Side-chain replacements in a minibinder against a UPF0147 family protein

The target was a UPF0147 family protein from a Candidatus Woesearchaeota archaeon, or possibly one domain of it: MTEKEGVNNEAEKLNEIVDALSAINNDPAVPKSVREKVKNSIETLNQENLDLAVKINKSLQELEEITENQGIPAYTKTQIWGAVSLLESVPVEQ

The starting binder was an 84-residue miniprotein: QKSEEEEEKSERKKKREKRLKKRIYQMKEFAEEYEEKLEKKERRERGGGEEEEEEEIRELLMFLRFMRENIRRIEEALRKVISQ

This is the structural model for those sequences.
Amino acid sequence: MTEKEGVNNEAEKLNEIVDALSAINNDPAVPKSVREKVKNSIETLNQENLDLAVKINKSLQELEEITENQGIPAYTKTQIWGAVSLLESVPVEQ
Amino acid sequence: QKSEEEEEKSERKKKREKRLKKRIYQMKEFAEEYEEKLEKKERRERGGGEEEEEEEIRELLMFLRFMRENIRRIEEALRKVISQ
């Protein structure tokens, strides 16, 4: 089923991103305010009736706000940048 | 004369390009701080072999590998934006 590989690839990337964000959300060493914002991004990515580009860009905006906060721990910032890098790797509309 | 749709696409491309460049810069500066920490720990380890210091060095190496992978991924995204 070769045509399913293209659709599965996008779904697999979204699952990978959600898994990375869920790991952040479940990590008690991550500040609670960050975990709450990460949860919002997970909810955005899980909405089935939104365009993929809308989900990606909204999540990127939310995560960018976290990384621009100077008060978060270094490893938390790195975890968020891991998710951001995955989001940026998803093809979006031109 | 360009259409409004083409101008909006060009502006979105420029904004994304700026965002990706800013992220790469920030991530590289951040990683540099931890590269300096790694260098200091490697210099202090002379008769080392204490498990705690070896574990800290391994953790820093894993952290830096993760950061480098993230940076490469964003650099690839930037290349794709520029080539569009």
């Amino acid at each position: 089923m070769t045509e399913k590989e293209g659709v599965n690839n996008e779904a697999e990337k979204l699952n990978e991103i959600v898994d990375a964000l869920s790991a952040i959300n479940n990590d008690p060493a991550v500040p609670k305010s960050v975990r709450e914002k990460v949860k919002n991004s997970i909810e955005t990515l899980n909405q089935e009736n939104l365009d993929l580009a809308v989900k990606i860009n909204k999540s990127l905006q939310e995560l960018e706000e976290i990384t621009e906060n100077q008060g978060i721990p270094a490893y938390t910032k790195t975890q968020i940048w891991g998710a951001v890098s995955l989001l940026e790797s998803v093809p979006v509309e031109q | 004369q360009k259409s409004e749709e083409e101008e909006e696409k060009s502006e979105r491309k420029k904004k994304r390009e700026k965002r990706l460049k800013k992220r790469i810069y920030q991530m590289k500066e951040f990683a540099e701080e931890y590269e300096e920490k790694l260098e200091k720990k490697e210099r202090r380890e002379r008769g080392g072999g204490e498990e705690e210091e070896e574990e800290e060095i391994r953790e820093l190496l894993m952290f830096l590998r993760f950061m480098r992978e993230n940076i490469r991924r964003i650099e690839e995204a930037l290349r794709k934006v520029i080539s569009q």

The site was largely helical. At its centre lay the target's Trp81, with Thr78, Val84 and Ser85 nearby. Ala74 and Lys77 marked one end, while Glu64, Glu68 and Glu88 formed an acidic rim. Two binder helices covered this surface, the first mainly with basic and aromatic side chains, the second reaching Thr78, Trp81 and the area around Ser85.

Nothing was measured in the lab: the structures were predicted, and each effect was judged from a computed score for the interface. Every round made replacements in the best binder so far, the incumbent, and was compared with it.

1. Ile74Val left predicted binding unchanged. Both side chains rested against the target's Ser85 from the binder's second helix, so the extra carbon of isoleucine seemed to add little. The starting design remained the incumbent.

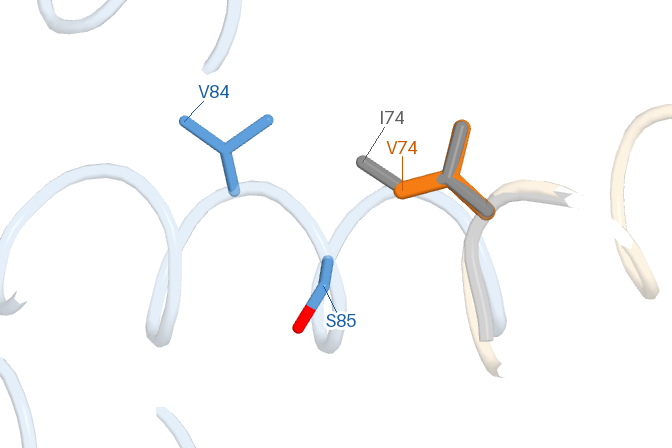
Ile74Val beside the target's Val84 and Ser85, with the old side chain in gray, the new one in orange and target residues in blue. These views use one predicted model apiece and draw its polar contacts as dashes; some don't hold up in repeat predictions, and the text doesn't count them.

2. With Arg73Gly, predicted affinity fell. The arginine had hydrogen-bonded to the target's Ser85 and lain across Ser85, Leu86 and Ser89, whereas glycine only grazed Ser85. The binder's Asn70 also lost its hydrogen bond to that serine. Removing a long side chain probably cost both surface coverage and helix stability, and the arginine stayed.

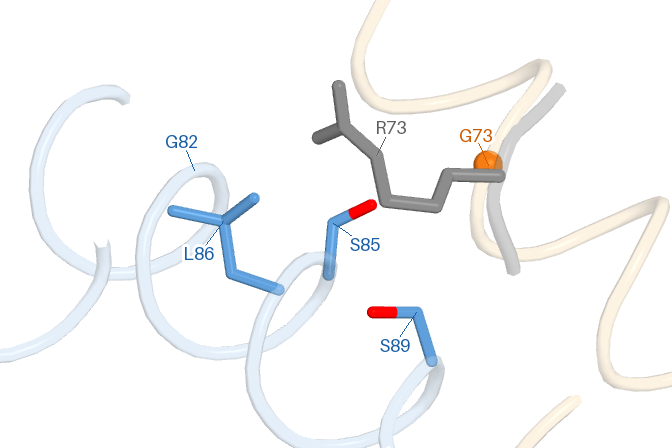
Arg73Gly with the target's Gly82, Ser85, Leu86 and Ser89.

3. Asn70Ser was superior by the score and became the incumbent. The asparagine had hydrogen-bonded to the target's Ser85, while serine made only faint contact with Trp81, Gly82 and Ser85. However, the binder's Phe66 now reached the target's Gly82. A smaller residue may have let the helices settle together, which could be worth more than one hydrogen bond.

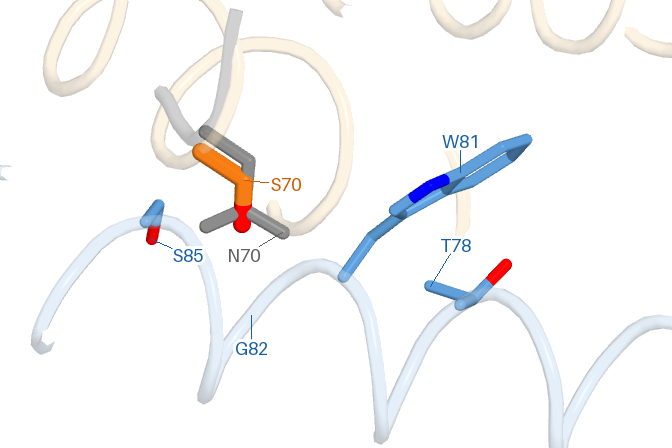
Asn70Ser facing the target's Thr78, Trp81, Gly82 and Ser85.

4. Arg23Phe, Phe63Asp and Met67Leu came together, and predicted affinity rose. In the first helix, Phe23 gave up the arginine's salt bridges to the target's Glu64 and Glu88 and lay against Glu64 and Val84. In the second, Asp63 largely withdrew from the target's Tyr75 and Thr78, and Leu67 kept Trp81 but released Thr78. Elsewhere, the binder's Arg19 gained a hydrogen bond to Asn57, its Lys22 a salt bridge to Glu64, and its Gln26 a contact with Trp81. No single replacement could be credited, and all three were carried forward.

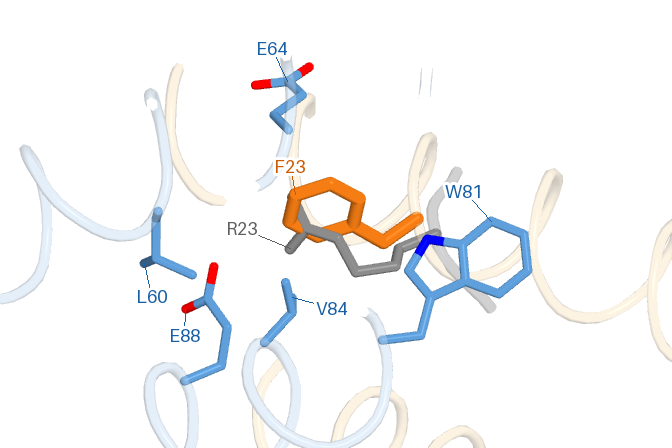
Arg23Phe among the target's Leu60, Glu64, Trp81, Val84 and Glu88.

5. Phe30Asp was expected to be a stronger binder. The phenylalanine, on the first helix, had touched the target's Ala74 and Lys77. Aspartate still touched Lys77, but added a salt bridge to it and a hydrogen bond to Trp81, while the binder's Tyr34 came to rest on Thr78. A carboxylate plausibly suited this spot because both the lysine's amine and the tryptophan's ring NH could donate to it. This design took over as the incumbent.

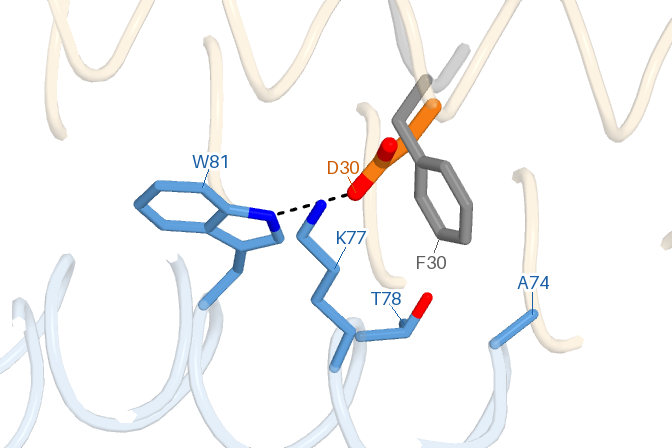
Phe30Asp near the target's Ala74, Lys77, Thr78 and Trp81.

6. Arg16Lys made no real difference to predicted affinity. The arginine, on the first helix, had held the target's Glu88 by a salt bridge and a backbone hydrogen bond, and lysine scarcely reached it. The binder's Arg19 also paired with that glutamate, which may have cushioned the loss. Arg16 was retained.

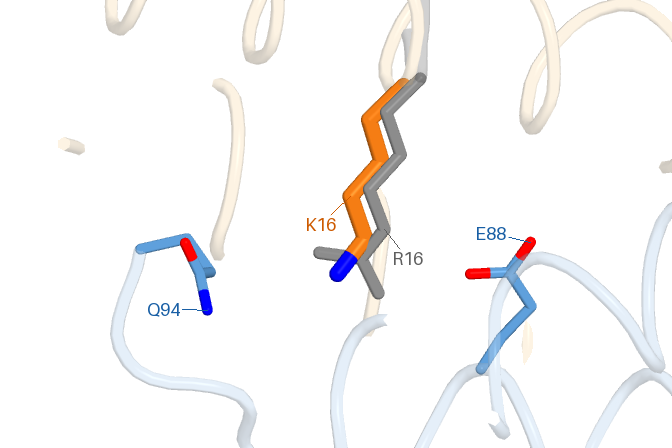
Arg16Lys with the target's Glu88 and Gln94.

7. Ser3Gly was level with the incumbent by the score and was not adopted. Neither residue had a lasting contact with the target, and so near the start of the first helix, glycine's flexibility probably cost little.

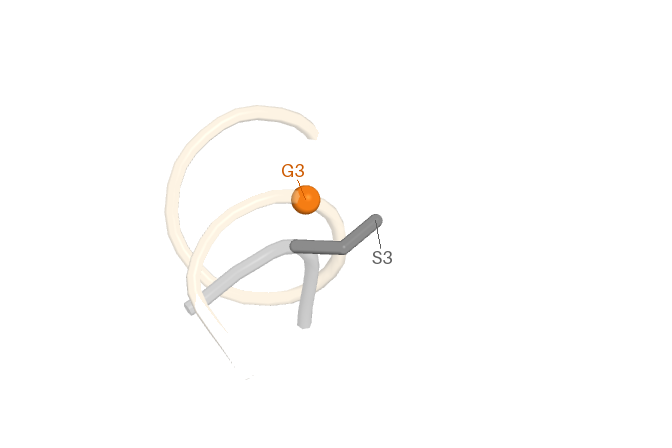
Ser3Gly, with no target residue close enough to be drawn.

8. After Glu59Gln, predicted binding was unchanged. This second-helix position had no regular partner on the target with or without its negative charge. The incumbent kept its glutamate.

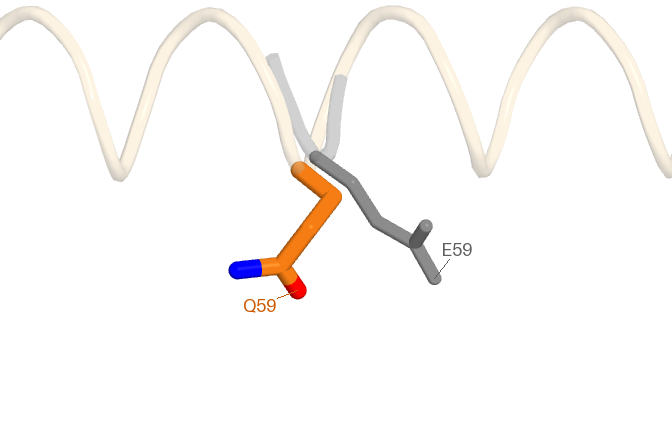
Glu59Gln, with no target residue near enough to appear.

9. Ile74Val returned on the newer incumbent, and predicted affinity again held steady. By now the isoleucine touched the target's Val84, Ser85 and Glu88, while valine reached only Ser85. The additional contacts apparently carried little weight, and the incumbent stood.

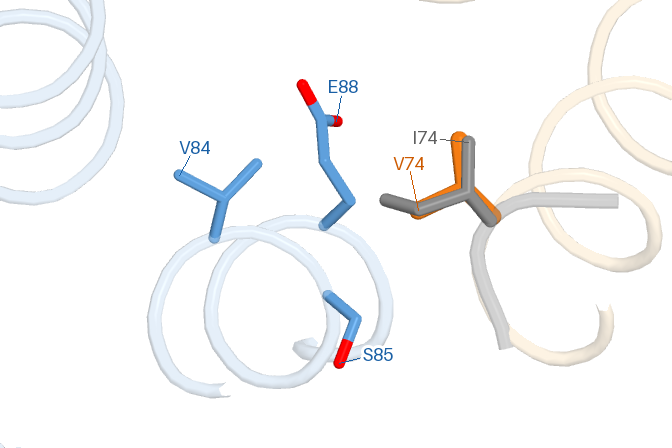
Ile74Val against the target's Val84, Ser85 and Glu88.

10. Leu67Thr reduced predicted binding and was discarded. Leucine had sat against the target's Trp81, but threonine lost that contact and merely brushed Thr78. The binder's Tyr34 and Phe66 also lost contacts, which a new hydrogen bond from its Asp63 to Thr78 did not offset. A short, polar side chain was probably a poor partner for the broad tryptophan ring.

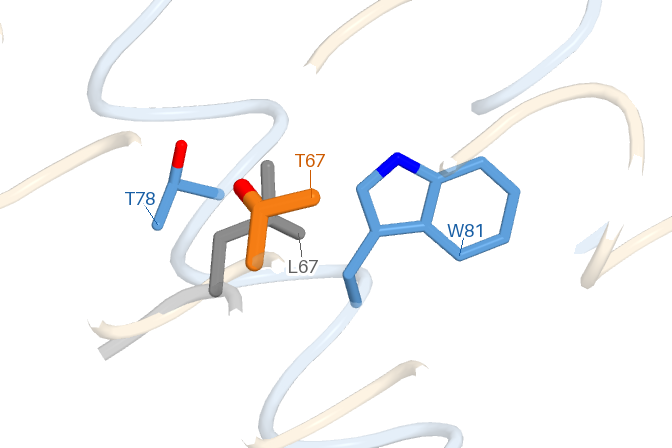
Leu67Thr beside the target's Thr78 and Trp81.

11. Phe66Leu neither raised nor lowered predicted affinity appreciably. From the second helix, phenylalanine had covered the target's Thr78 and Gly82, and leucine kept only Thr78. A smaller hydrophobic group therefore seemed sufficient, and the Gly82 contact alone was unlikely to explain round 3. Phe66 remained.

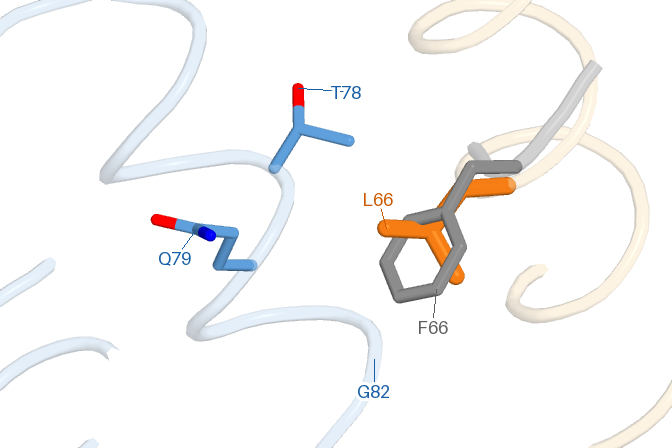
Phe66Leu over the target's Thr78, Gln79 and Gly82.

12. Phe23Gln was expected to bind about as well as the incumbent, which stayed in place. The ring had lain against the target's Glu64, Trp81 and Val84. Glutamine still touched Trp81 and hydrogen-bonded to Glu64 and Glu88, although the binder's Arg19 lost its bond to Asn57 and its Lys22 the bridge to Glu64. Lying between nonpolar surface and the acidic rim, this position could apparently use either chemistry.

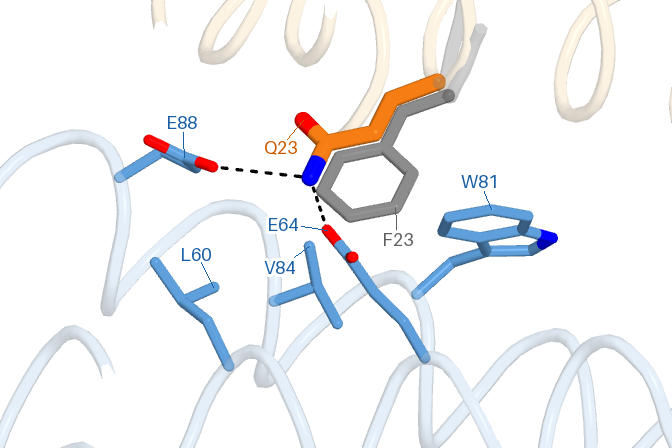
Phe23Gln amid the target's Leu60, Glu64, Trp81, Val84 and Glu88.

13. Predicted affinity fell sharply with Leu67Tyr, which was rejected. Tyrosine touched the target's Thr78 as well as Trp81, but the binder's Tyr34 came away from Thr78 and its Arg73 from Leu86, even as new contacts formed along the first helix. The bulky ring may have wedged the interface out of position. Together with round 10, this suggested a space suited to a medium-sized hydrophobic residue.

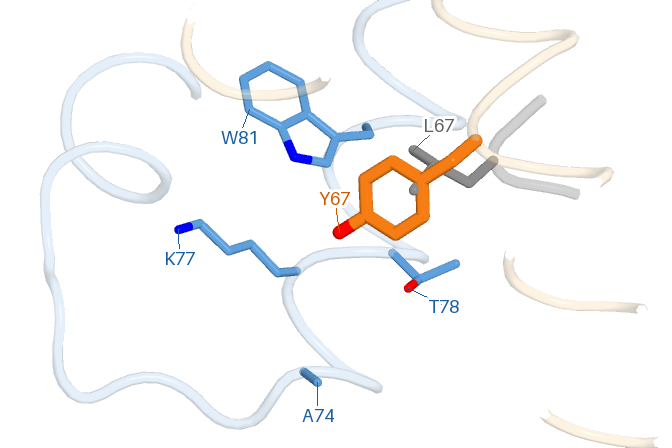
Leu67Tyr with the target's Ala74, Lys77, Thr78 and Trp81.

14. The combination of Arg16Lys, Tyr34Phe and Glu59Gln was inferior by the score and was dropped. Lys16 again hardly met the target's Glu88, and Gln59 stayed clear of the target. Tyr34, on the first helix, had hydrogen-bonded to the backbone of the target's Ala74 and to Thr78, whereas phenylalanine simply leaned on Ala74. Since the other two replacements had each been neutral on this incumbent, the missing hydroxyl was the likeliest cause, though a combined effect could not be excluded.

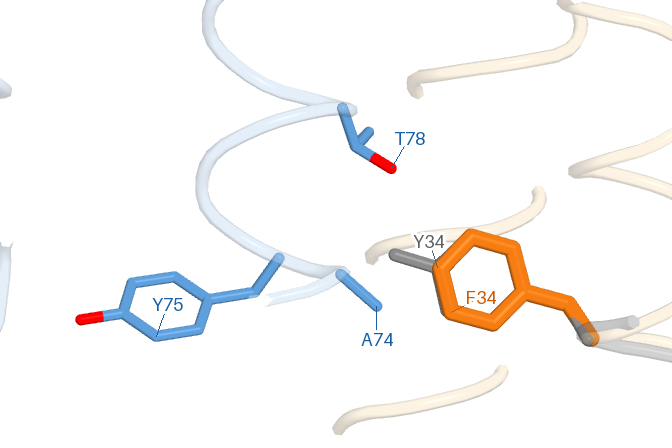
Tyr34Phe near the target's Ala74, Tyr75 and Thr78.

15. Ser70Thr was expected to be a weaker binder. Threonine pressed against the target's Trp81, which serine had only skimmed, and the binder's Asp30, Tyr34 and Arg73 lost close packing with Lys77, Thr78 and Ser85, respectively. As with asparagine earlier, something larger than serine seemed to hinder a close fit. Serine was kept.

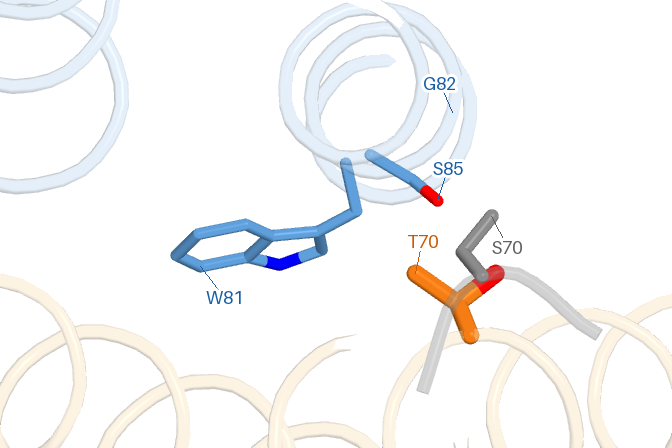
Ser70Thr opposite the target's Trp81, Gly82 and Ser85.

16. Leu20Pro greatly reduced predicted binding and was set aside. Leucine had rested on the target's Glu88, but the variant could not be placed reliably on the target, so its contacts were unknown. Proline lacks the backbone NH that a helix needs, and it probably distorted the first helix amid its interface residues.

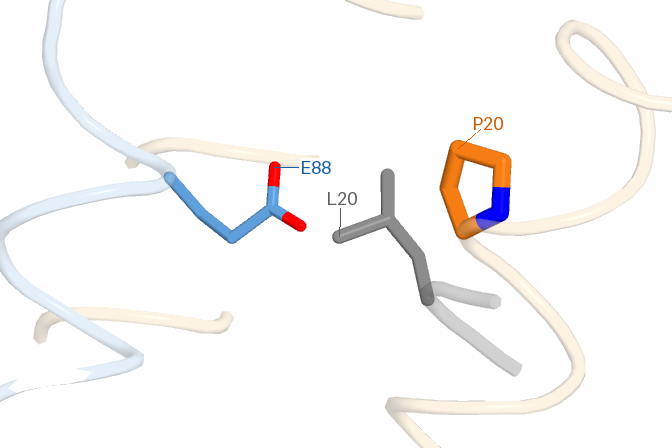
Leu20Pro laid onto the earlier design's pose, with the target's Glu88.

17. With Glu36Arg, predicted affinity stayed about where it was. Neither side chain engaged the target consistently from this first-helix position, which probably explained why even a charge reversal was tolerated. Glu36 remained.

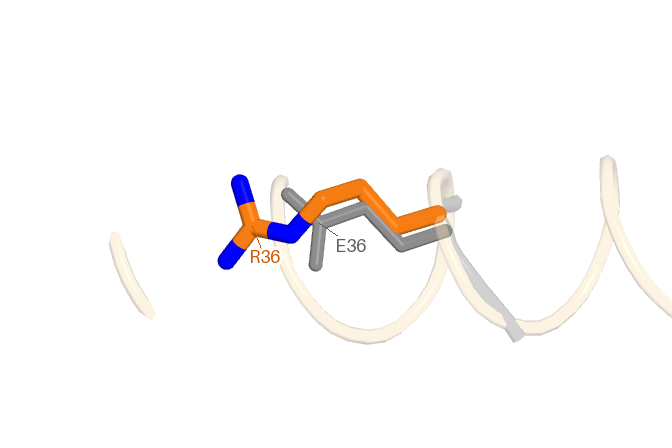
Glu36Arg, with no target residue close enough to show.

18. Arg12Lys, Glu76Gln and Val81Thr together tied with the incumbent by the score and were not carried forward. On the first helix, Arg12 had touched the target's loop residue Gln94, which lysine only just reached. Binder positions 76 and 81, on the second helix, had no stable target contacts before or after. The loop contact appeared to be peripheral.

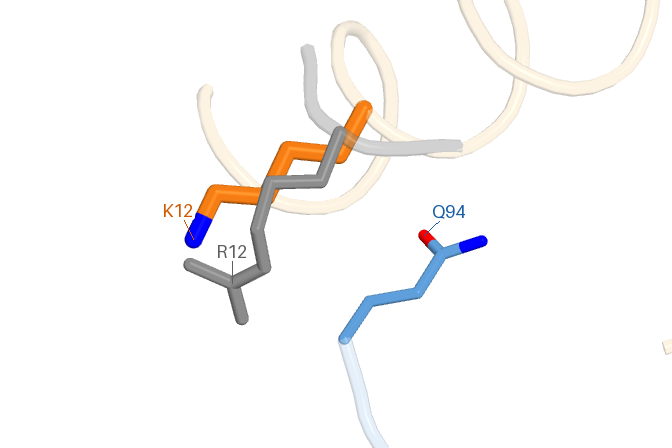
Arg12Lys beside the target's Gln94.

19. Arg19Asn left predicted binding essentially unchanged, and the incumbent stood. The arginine had hydrogen-bonded to the target's Asn57, touched Leu60 and formed a salt bridge with Glu88, and asparagine kept none of these. The contacts did not explain why this cost so little, although the binder's Arg16 offered Glu88 another partner.

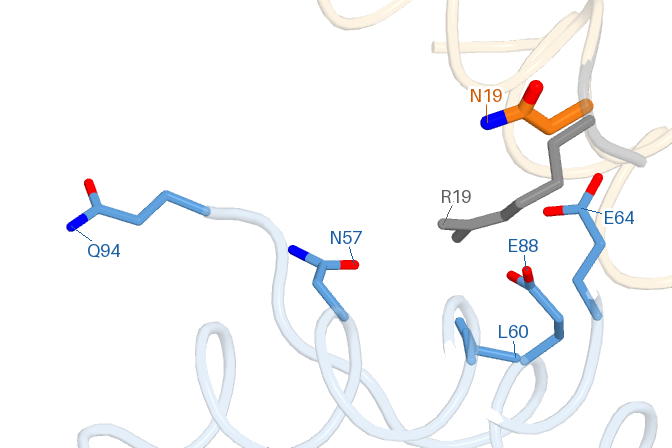
Arg19Asn with the target's Asn57, Leu60, Glu64, Glu88 and Gln94.

The best design overall was the one from round 5, carrying Arg23Phe, Phe30Asp, Phe63Asp, Met67Leu and Asn70Ser. It was far superior to the start by the score, and its interface was predicted with confidence.

Its sequence was: QKSEEEEEKSERKKKREKRLKKFIYQMKEDAEEYEEKLEKKERRERGGGEEEEEEEIRELLMDLRFLRESIRRIEEALRKVISQ

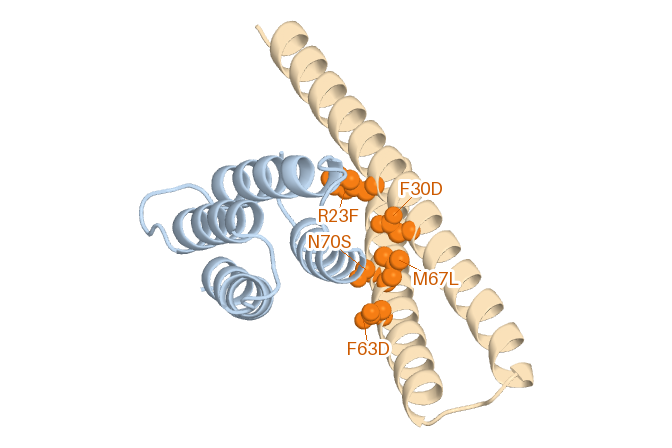
The whole final complex, with the target in pale blue, the binder in pale orange and the side chains that differ from the start as orange spheres.

The predictions favored a close fit around the target's Trp81, which the binder's Phe23, Gln26, Met27 and Leu67 surrounded. They favored a medium-sized hydrophobic side chain at binder position 67 and a small serine at 70. Polar contacts mattered on either side: Asp30 for the target's Lys77 and Trp81, probably the Tyr34 hydroxyl for Ala74 and Thr78, and the long Arg73 for Ser85 and Leu86.

Binder position 23 accepted phenylalanine or glutamine, and 66 and 74 accepted smaller hydrophobic residues. Basic side chains lined the target's acidic rim, but Arg16 and Arg19 could each be replaced singly at little predicted cost. What the predictions disfavored in the binder was threonine or tyrosine at 67, asparagine or threonine at 70, phenylalanine at 30, glycine at 73, and a helix-breaking proline at 20.